The starting design is a 63-residue helical minibinder aimed at a glutaredoxin family protein from a Candidatus Dojkabacteria bacterium.

Target sequence: MNKKVRLYGADWCSDCIRAKVFLENHNIDFEYIDVDQDEKANQYVVEVNPNKNRTIPVIEIEGREDRLIEPTNAELKRFFEI

Starting binder sequence: RKFKSIYDYIDYIEDYIKKNKKDGKHYVRTLRKFAKEVEESDDEDDREIAFKFAREILKIIKQ

Here is the predicted structure of the unmutated complex.
Amino acid sequence: MNKKVRLYGADWCSDCIRAKVFLENHNIDFEYIDVDQDEKANQYVVEVNPNKNRTIPVIEIEGREDRLIEPTNAELKRFFEI
Amino acid sequence: RKFKSIYDYIDYIEDYIKKNKKDGKHYVRTLRKFAKEVEESDDEDDREIAFKFAREILKIIKQ
Repeated sequence: MNKKVRLYGADWCSDCIRAKVFLENHNIDFEYIDVDQDEKANQYVVEVNPNKNRTIPVIEIEGREDRLIEPTNAELKRFFEI
Repeated sequence: RKFKSIYDYIDYIEDYIKKNKKDGKHYVRTLRKFAKEVEESDDEDDREIAFKFAREILKIIKQ
């Protein structure tokens, strides 16, 4: 069963765009959640950040407890085992 | 438009921002930072991602 990938981001966020391109290039299906259009998602992103700042992108895989916050592409490769 | 160098592509994007009075300096900064990371990478996919990233940025800026 393929696990659902979620990317929390915003259209103005260049690191979010880079992460989207990474996922698309590696054919990883994901749900994009725009934190500027979803207040509950915005509050969630703030809550999961260690210092409660809104730092995006946030990337999660359903069923895993670990998440990435503002990852490099190298960190993405490790997270997805690429 | 096709570019052989990612830096030429980023320069084009920066000039487009200036000429069209767009807000986009943070896009250029992120593109340049990633281009440097790609220079240090042995992964051919990183270079492809850099060009795709630049293309997406330009699409957003032109909207």

The binder meets the target with its second and third helices. On helix 2, His26 hydrogen bonds to the backbone of target Trp12, Thr30 rests on target Ser14, and Phe34 lies against target Arg18 and Asn73. Helix 3 lays Ile49, Lys52, Phe53, Glu56, Ile57 and Ile60 along the target helix bearing Ile17, Arg18, Val21, Phe22 and Asn25. Binder Asp43 and Asp46 form salt bridges with target Lys77.

Every structure and binding verdict here is a prediction from a modeled interface, not a measurement. Each round is compared with the template, meaning the best design so far, and mutations always refer to the binder.

## Round 1: Lys21Arg

Lys21Arg is predicted to be harmless. This loop position makes no lasting contact with the target as either residue, and the swap preserves the positive charge. Binder Glu56 slips off target Val21 at no apparent cost. The template is unchanged.

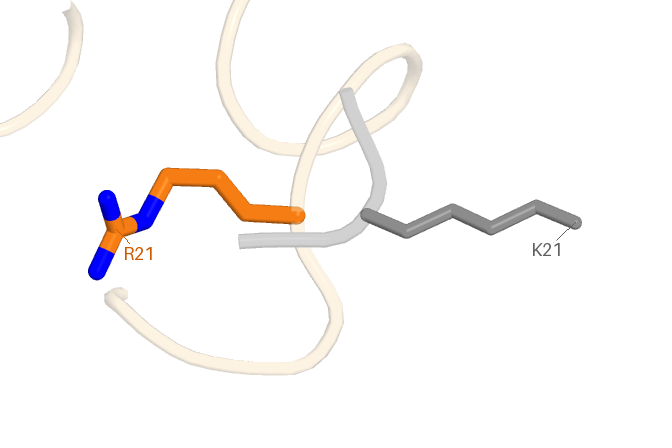
Lys21Arg, with the old side chain in gray and the new in orange; target residues are blue in these close-ups, but none is near enough to draw here. The close-ups each come from a single predicted structure, whose polar contacts are dashed; the text counts only contacts that most of the models share.

## Round 2: Phe53Leu+Glu56Met

The calculation strongly disfavors Phe53Leu+Glu56Met. Phe53, in the middle of helix 3, spans target Ser14, Ile17 and Arg18, whereas the shorter leucine gives up Ser14. Met56 keeps target Val21 and adds Ile17, but binder Ile57 loses its own contact with Ile17. Leucine may fill this central space poorly, though the methionine could equally be responsible. Both mutations are dropped.

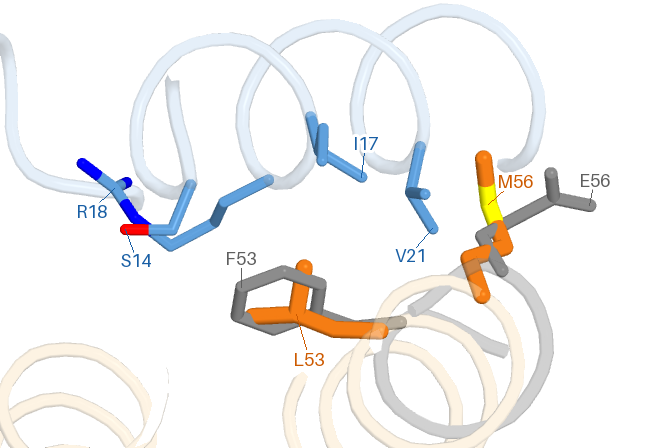
Phe53Leu+Glu56Met beside target Ser14, Ile17, Arg18 and Val21.

## Round 3: His26Gly+Phe34Pro

His26Gly+Phe34Pro is computed to be neutral. Helix 2 loses both the His26 hydrogen bond to target Trp12 and the Phe34 packing against target Arg18 and Asn73. Binder Glu56 and Ile57 also come away from the target. Since glycine and proline tend to destabilize helices too, the contacts do not explain this tolerance. The template stays.

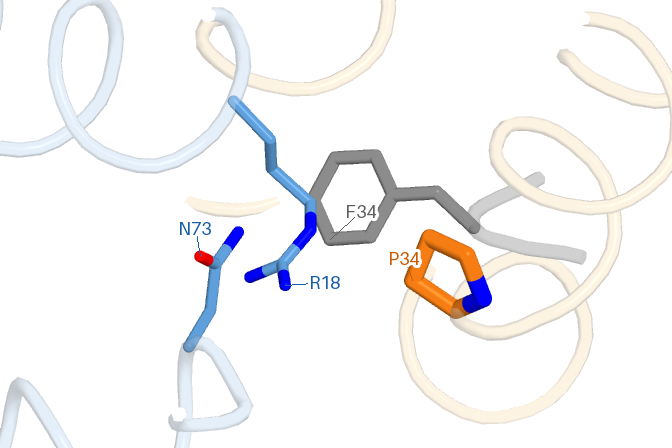
Phe34Pro with target Arg18 and Asn73.

## Round 4: Ile49Met

Ile49Met is predicted to be harmful. From helix 3, isoleucine sits against target Val21, Phe22 and Asn25. Methionine retains Phe22 and Asn25 but trades Val21 for target His26. A compact, branched side chain probably suits this hydrophobic patch better than a long, flexible one that extends toward its polar edge. Ile49 stays.

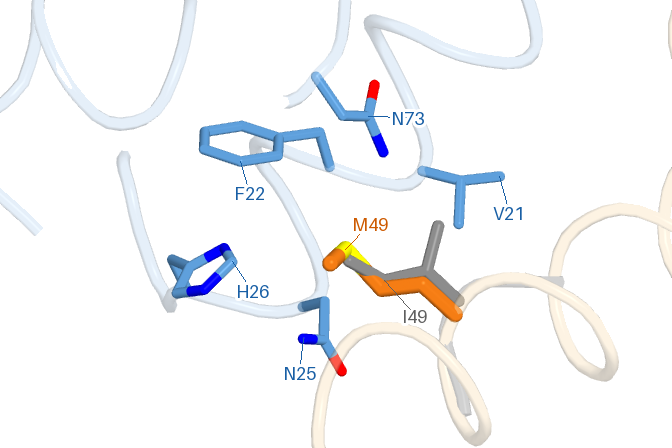
Ile49Met among target Val21, Phe22, Asn25, His26 and Asn73.

## Round 5: Tyr27Leu

Tyr27Leu is favored by the calculation. The tyrosine on helix 2 only grazes target Asp11, Trp12, Ser14 and Ile17, while leucine settles against Trp12, Ser14 and Ile17. Binder Asp23, His26 and Ile60 also close in on Trp12, with Ile60 leaving Ile17. The likely gain, in this template, is tighter enclosure of the tryptophan's large nonpolar ring. Leu27 is carried forward.

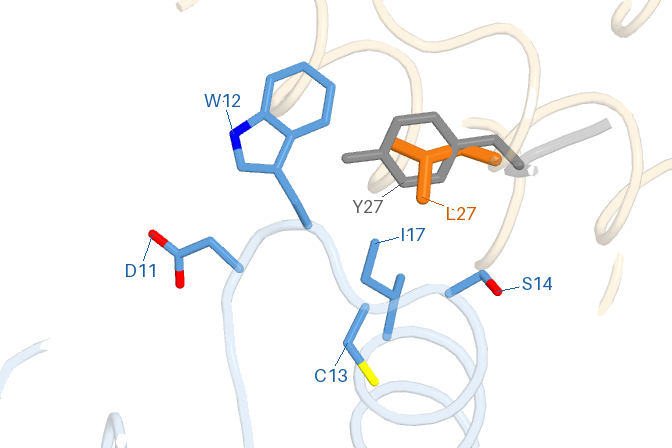
Tyr27Leu facing target Asp11, Trp12, Cys13, Ser14 and Ile17.

## Round 6: Thr30Asp+Asp45Glu

Thr30Asp+Asp45Glu is computed to be favorable. On helix 2, Asp30 touches and hydrogen bonds to target Ser14, just as threonine does in the template. On helix 3, Asp45 hardly reaches target Asn25 and His26, but glutamate, one methylene longer, hydrogen bonds to both and leans on that histidine. Meanwhile, binder His26 stops packing against target Trp12, and binder Ile49 leaves target Val21 and Phe22.

The extra reach of Glu45 is a plausible explanation, although neither mutation is tested alone. Both join the template.

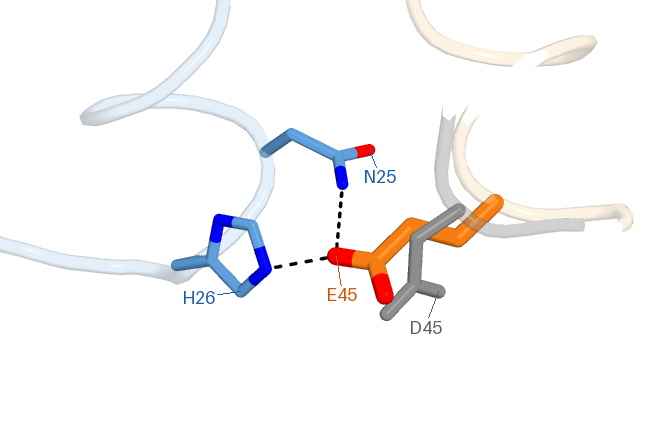
Asp45Glu next to target Asn25 and His26.

## Round 7: Val38Ala+Glu39Asp+Asp43Ser+Phe53Met

Val38Ala+Glu39Asp+Asp43Ser+Phe53Met is predicted to be helpful. Positions 38 and 39 on helix 2 have no stable target contact before or after, and Ser43 in the following loop gives up a marginal contact with target Lys77. Met53 keeps target Ile17 and Arg18 while exchanging Ser14 for Val21, a reasonable fit for a flexible nonpolar chain.

The polar contacts rearrange as well. Binder Glu45 takes over the salt bridge to target Lys77 from binder Asp46, which now hydrogen bonds to target Asn73. Glu45 loses its bond to target Asn25 and its packing on target His26, while binder His26 returns to target Trp12. No single mutation can be credited, and all four are carried forward.

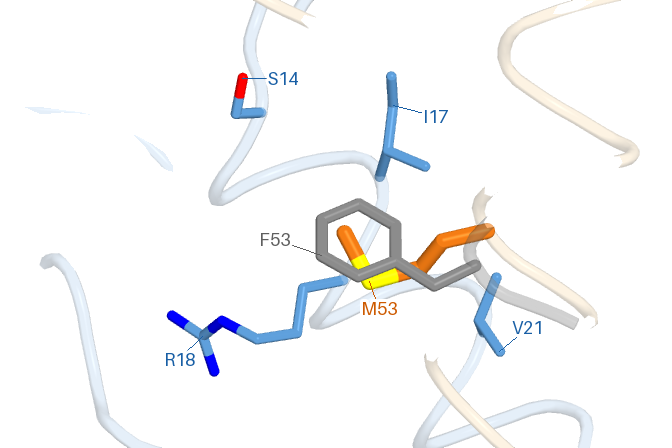
Phe53Met against target Ser14, Ile17, Arg18 and Val21.

## Round 8: Leu27Tyr

The calculation is indifferent to Leu27Tyr. Tyrosine now packs against target Trp12 and Ile17 and hydrogen bonds to the backbone of target Asp11, though it lacks leucine's contact with Ser14. Binder Asp23 and His26 lose their packing on Trp12. These changes may cancel, and the advantage of leucine in round 5 appears to depend on the surrounding design. The template keeps Leu27.

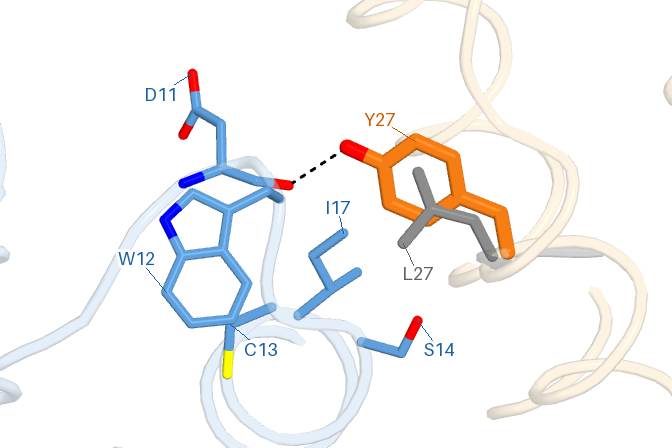
Leu27Tyr near target Asp11, Trp12, Cys13, Ser14 and Ile17.

## Round 9: Ile61Leu

Ile61Leu is predicted to be harmless. Near the end of helix 3, either isomer rests against target Trp12, and nothing else shifts. The ring seems to accept a nonpolar neighbor here with either branching pattern. Ile61 is retained.

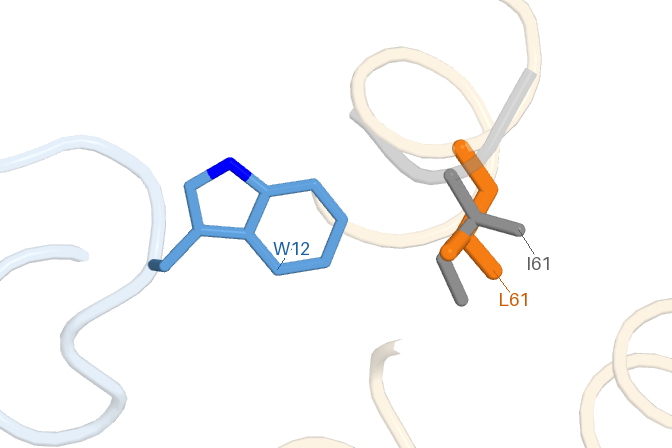
Ile61Leu alongside target Trp12.

## Round 10: Ile49Tyr

Ile49Tyr is computed to be unfavorable. In the current template, isoleucine again contacts target Val21 and Phe22. Tyrosine keeps both, adds target Asn25 and hydrogen bonds to target His26. However, binder Glu45 loses its bond to that histidine, and binder Asp46 loses its bond to target Asn73.

Like methionine in round 4, the longer side chain reaches the polar edge of the patch, and here it seems to displace useful neighbors. Gaining contacts at one position need not improve the whole interface. The mutation is discarded.

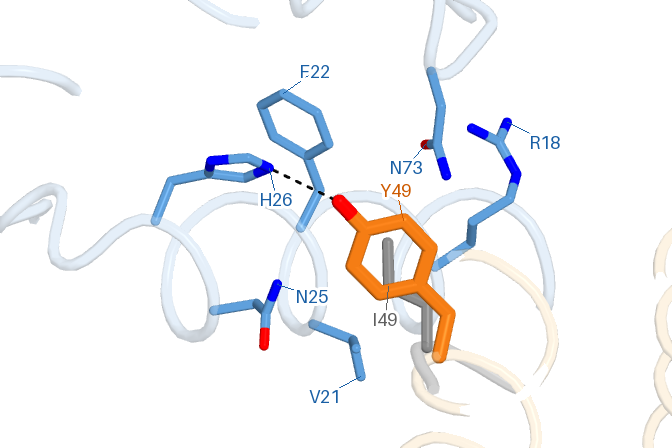
Ile49Tyr surrounded by target Arg18, Val21, Phe22, Asn25, His26 and Asn73.

## Round 11: Asp23Tyr+Asp46His

Asp23Tyr+Asp46His comes out neutral in the calculation. Each replacement inherits the old role: Tyr23 in the loop lies against target Trp12, and His46 on helix 3 hydrogen bonds to target Asn73. Binder Ile49 shifts from target Phe22 to Asn25. Binder Glu56 leaves the like-charged target Glu24 to touch Ile17 and form a salt bridge with Lys20, which looks attractive but brings no net gain. Neither mutation is kept.

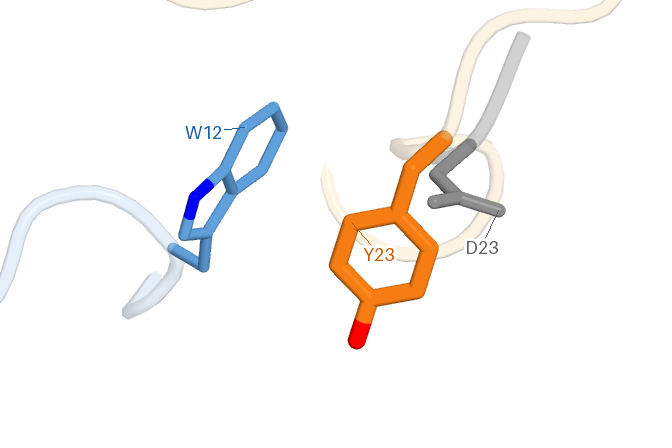
Asp23Tyr beside target Trp12.

## Round 12: Lys52Leu

Lys52Leu is predicted to be harmless. The lysine on helix 3 lies across target Val21 and hydrogen bonds to target Asn25. Leucine cannot make that bond but packs against both residues, suggesting that nonpolar contact can stand in for it. Binder Glu56 again pairs with target Lys20, while binder Met53 loses Val21. The template is unchanged.

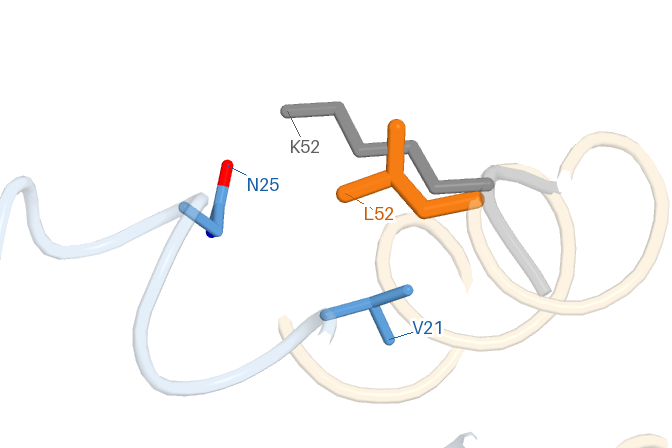
Lys52Leu with target Val21 and Asn25.

## Round 13: Ile57Trp+Gln63Val

Ile57Trp+Gln63Val is computed to be strongly unfavorable. On helix 3, Ile57 just brushes target Ile17, and the much larger tryptophan manages only a glancing contact with target Trp12. At the binder's C-terminus, valine loses the faint contact Gln63 makes with target Asp11. Binder Asp23 also comes off Trp12, and binder Ile60 off Ile17.

The bulky ring may disturb the packing around Trp12 and Ile17, but the two mutations are not separated. Both are dropped.

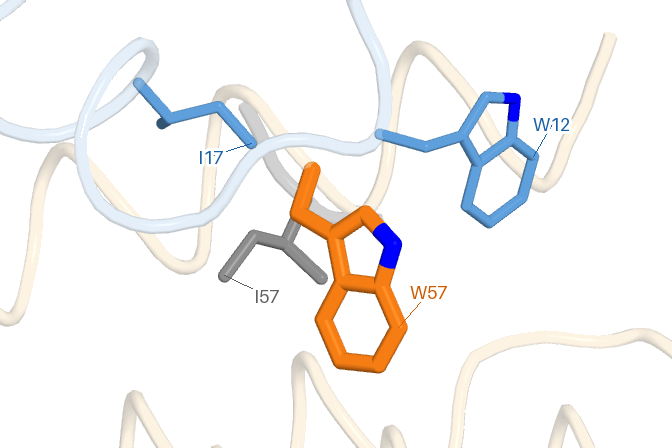
Ile57Trp near target Trp12 and Ile17.

## Round 14: Leu27Phe+Asp30Asn

The calculation finds Leu27Phe+Asp30Asn neutral. Phenylalanine covers target Trp12, Ser14 and Ile17 as leucine does, and Asn30 preserves the hydrogen bond and packing with Ser14. Position 30 therefore seems to work without a negative charge. Binder Ile61 loses target Trp12 and binder Met53 loses target Val21, with no net penalty. The template stays.

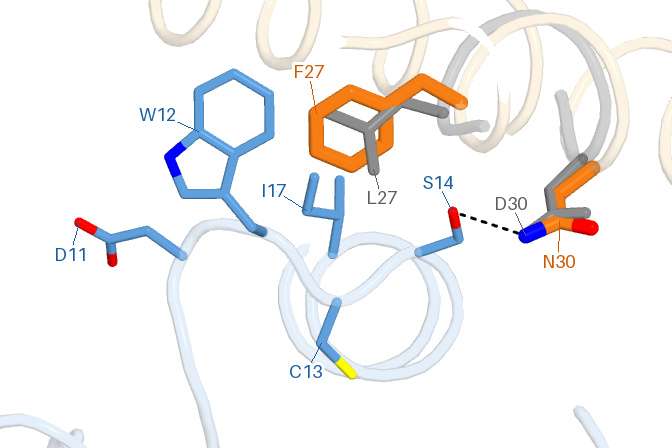
Leu27Phe+Asp30Asn facing target Asp11, Trp12, Cys13, Ser14 and Ile17.

## Round 15: Leu27Ile+Asp46Glu+Glu48Gln+Met53Phe

Leu27Ile+Asp46Glu+Glu48Gln+Met53Phe is disfavored by the calculation. Ile27 touches the same target residues as leucine. On helix 3, Glu46 loses the hydrogen bond to target Asn73, Gln48 gives up a slight contact with target Asn25, and Phe53 trades target Val21 for Ser14. Binder Ile49 moves off target Val21 and Phe22 onto Asn25.

The lost Asn73 bond and thinner coverage of Val21 are plausible causes, though no one mutation can be blamed. A salt bridge from binder Glu56 to target Lys20 does not compensate. None of the four is kept.

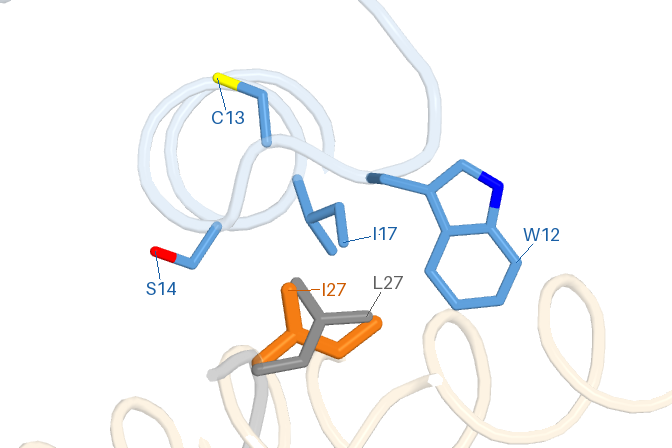
Leu27Ile against target Trp12, Cys13, Ser14 and Ile17.

## Round 16: Asp23Glu

Asp23Glu is predicted to be harmless. The longer acid lies against target Trp12 just as aspartate does, with no other change. Together with round 11, this suggests a permissive loop position. Asp23 stays.

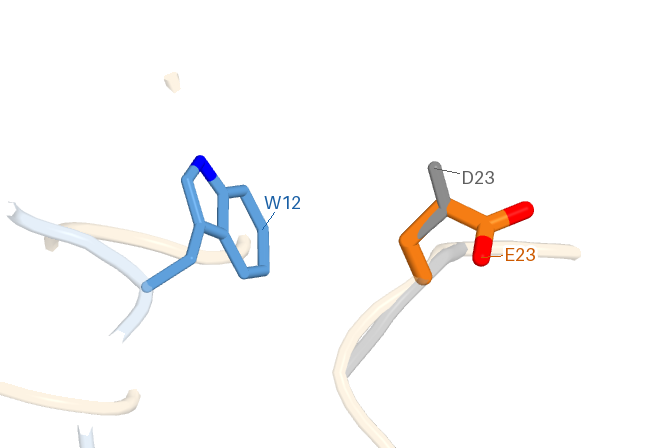
Asp23Glu next to target Trp12.

## The final design and what the target wants

The best design is the template from round 7, carrying Tyr27Leu+Thr30Asp+Val38Ala+Glu39Asp+Asp43Ser+Asp45Glu+Phe53Met. It is predicted to be far better than the start, and its modeled interface is confident.

Final binder sequence: RKFKSIYDYIDYIEDYIKKNKKDGKHLVRDLRKFAKEADESDSEEDREIAFKMAREILKIIKQ

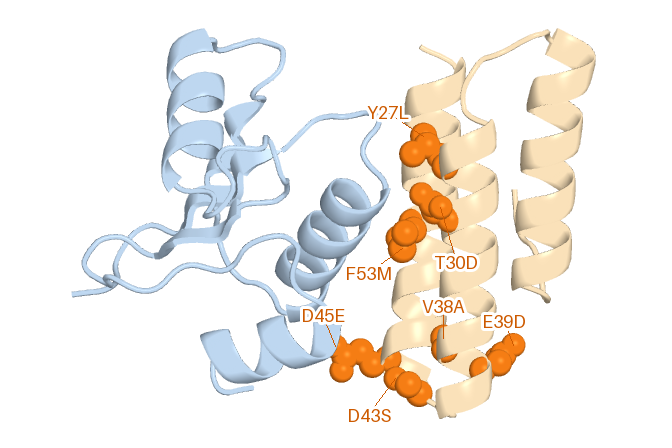
The final complex, with the target in pale blue, the binder in pale orange and side chains that differ from the start as orange spheres.

The predictions favor a binder that encloses target Trp12 and covers the nonpolar strip of Ile17, Val21 and Phe22. Binder Leu27, Ile60 and Ile61 surround the tryptophan, assisted by Asp23 and His26. Position 27 suits leucine, with tyrosine or phenylalanine tolerated in the final background. Along the strip, the favored arrangement has a compact isoleucine at binder position 49, methionine at 53, and lysine or leucine at 52.

At the edges, the predictions favor well-placed polar side chains: aspartate or asparagine at binder position 30 for target Ser14, glutamate at 45 for target His26 and Lys77, and aspartate or histidine at 46 for target Asn73. Binder Glu56 remains near target Glu24, but designs that relieve this like-charge pairing show no predicted gain.

The clearest thing to avoid is a longer side chain at binder position 49, where methionine and tyrosine are each disfavored on their own. The steepest predicted losses come from Phe53Leu+Glu56Met and Ile57Trp+Gln63Val, so the calculation argues for caution in reshaping helix 3 where it crosses target Ile17.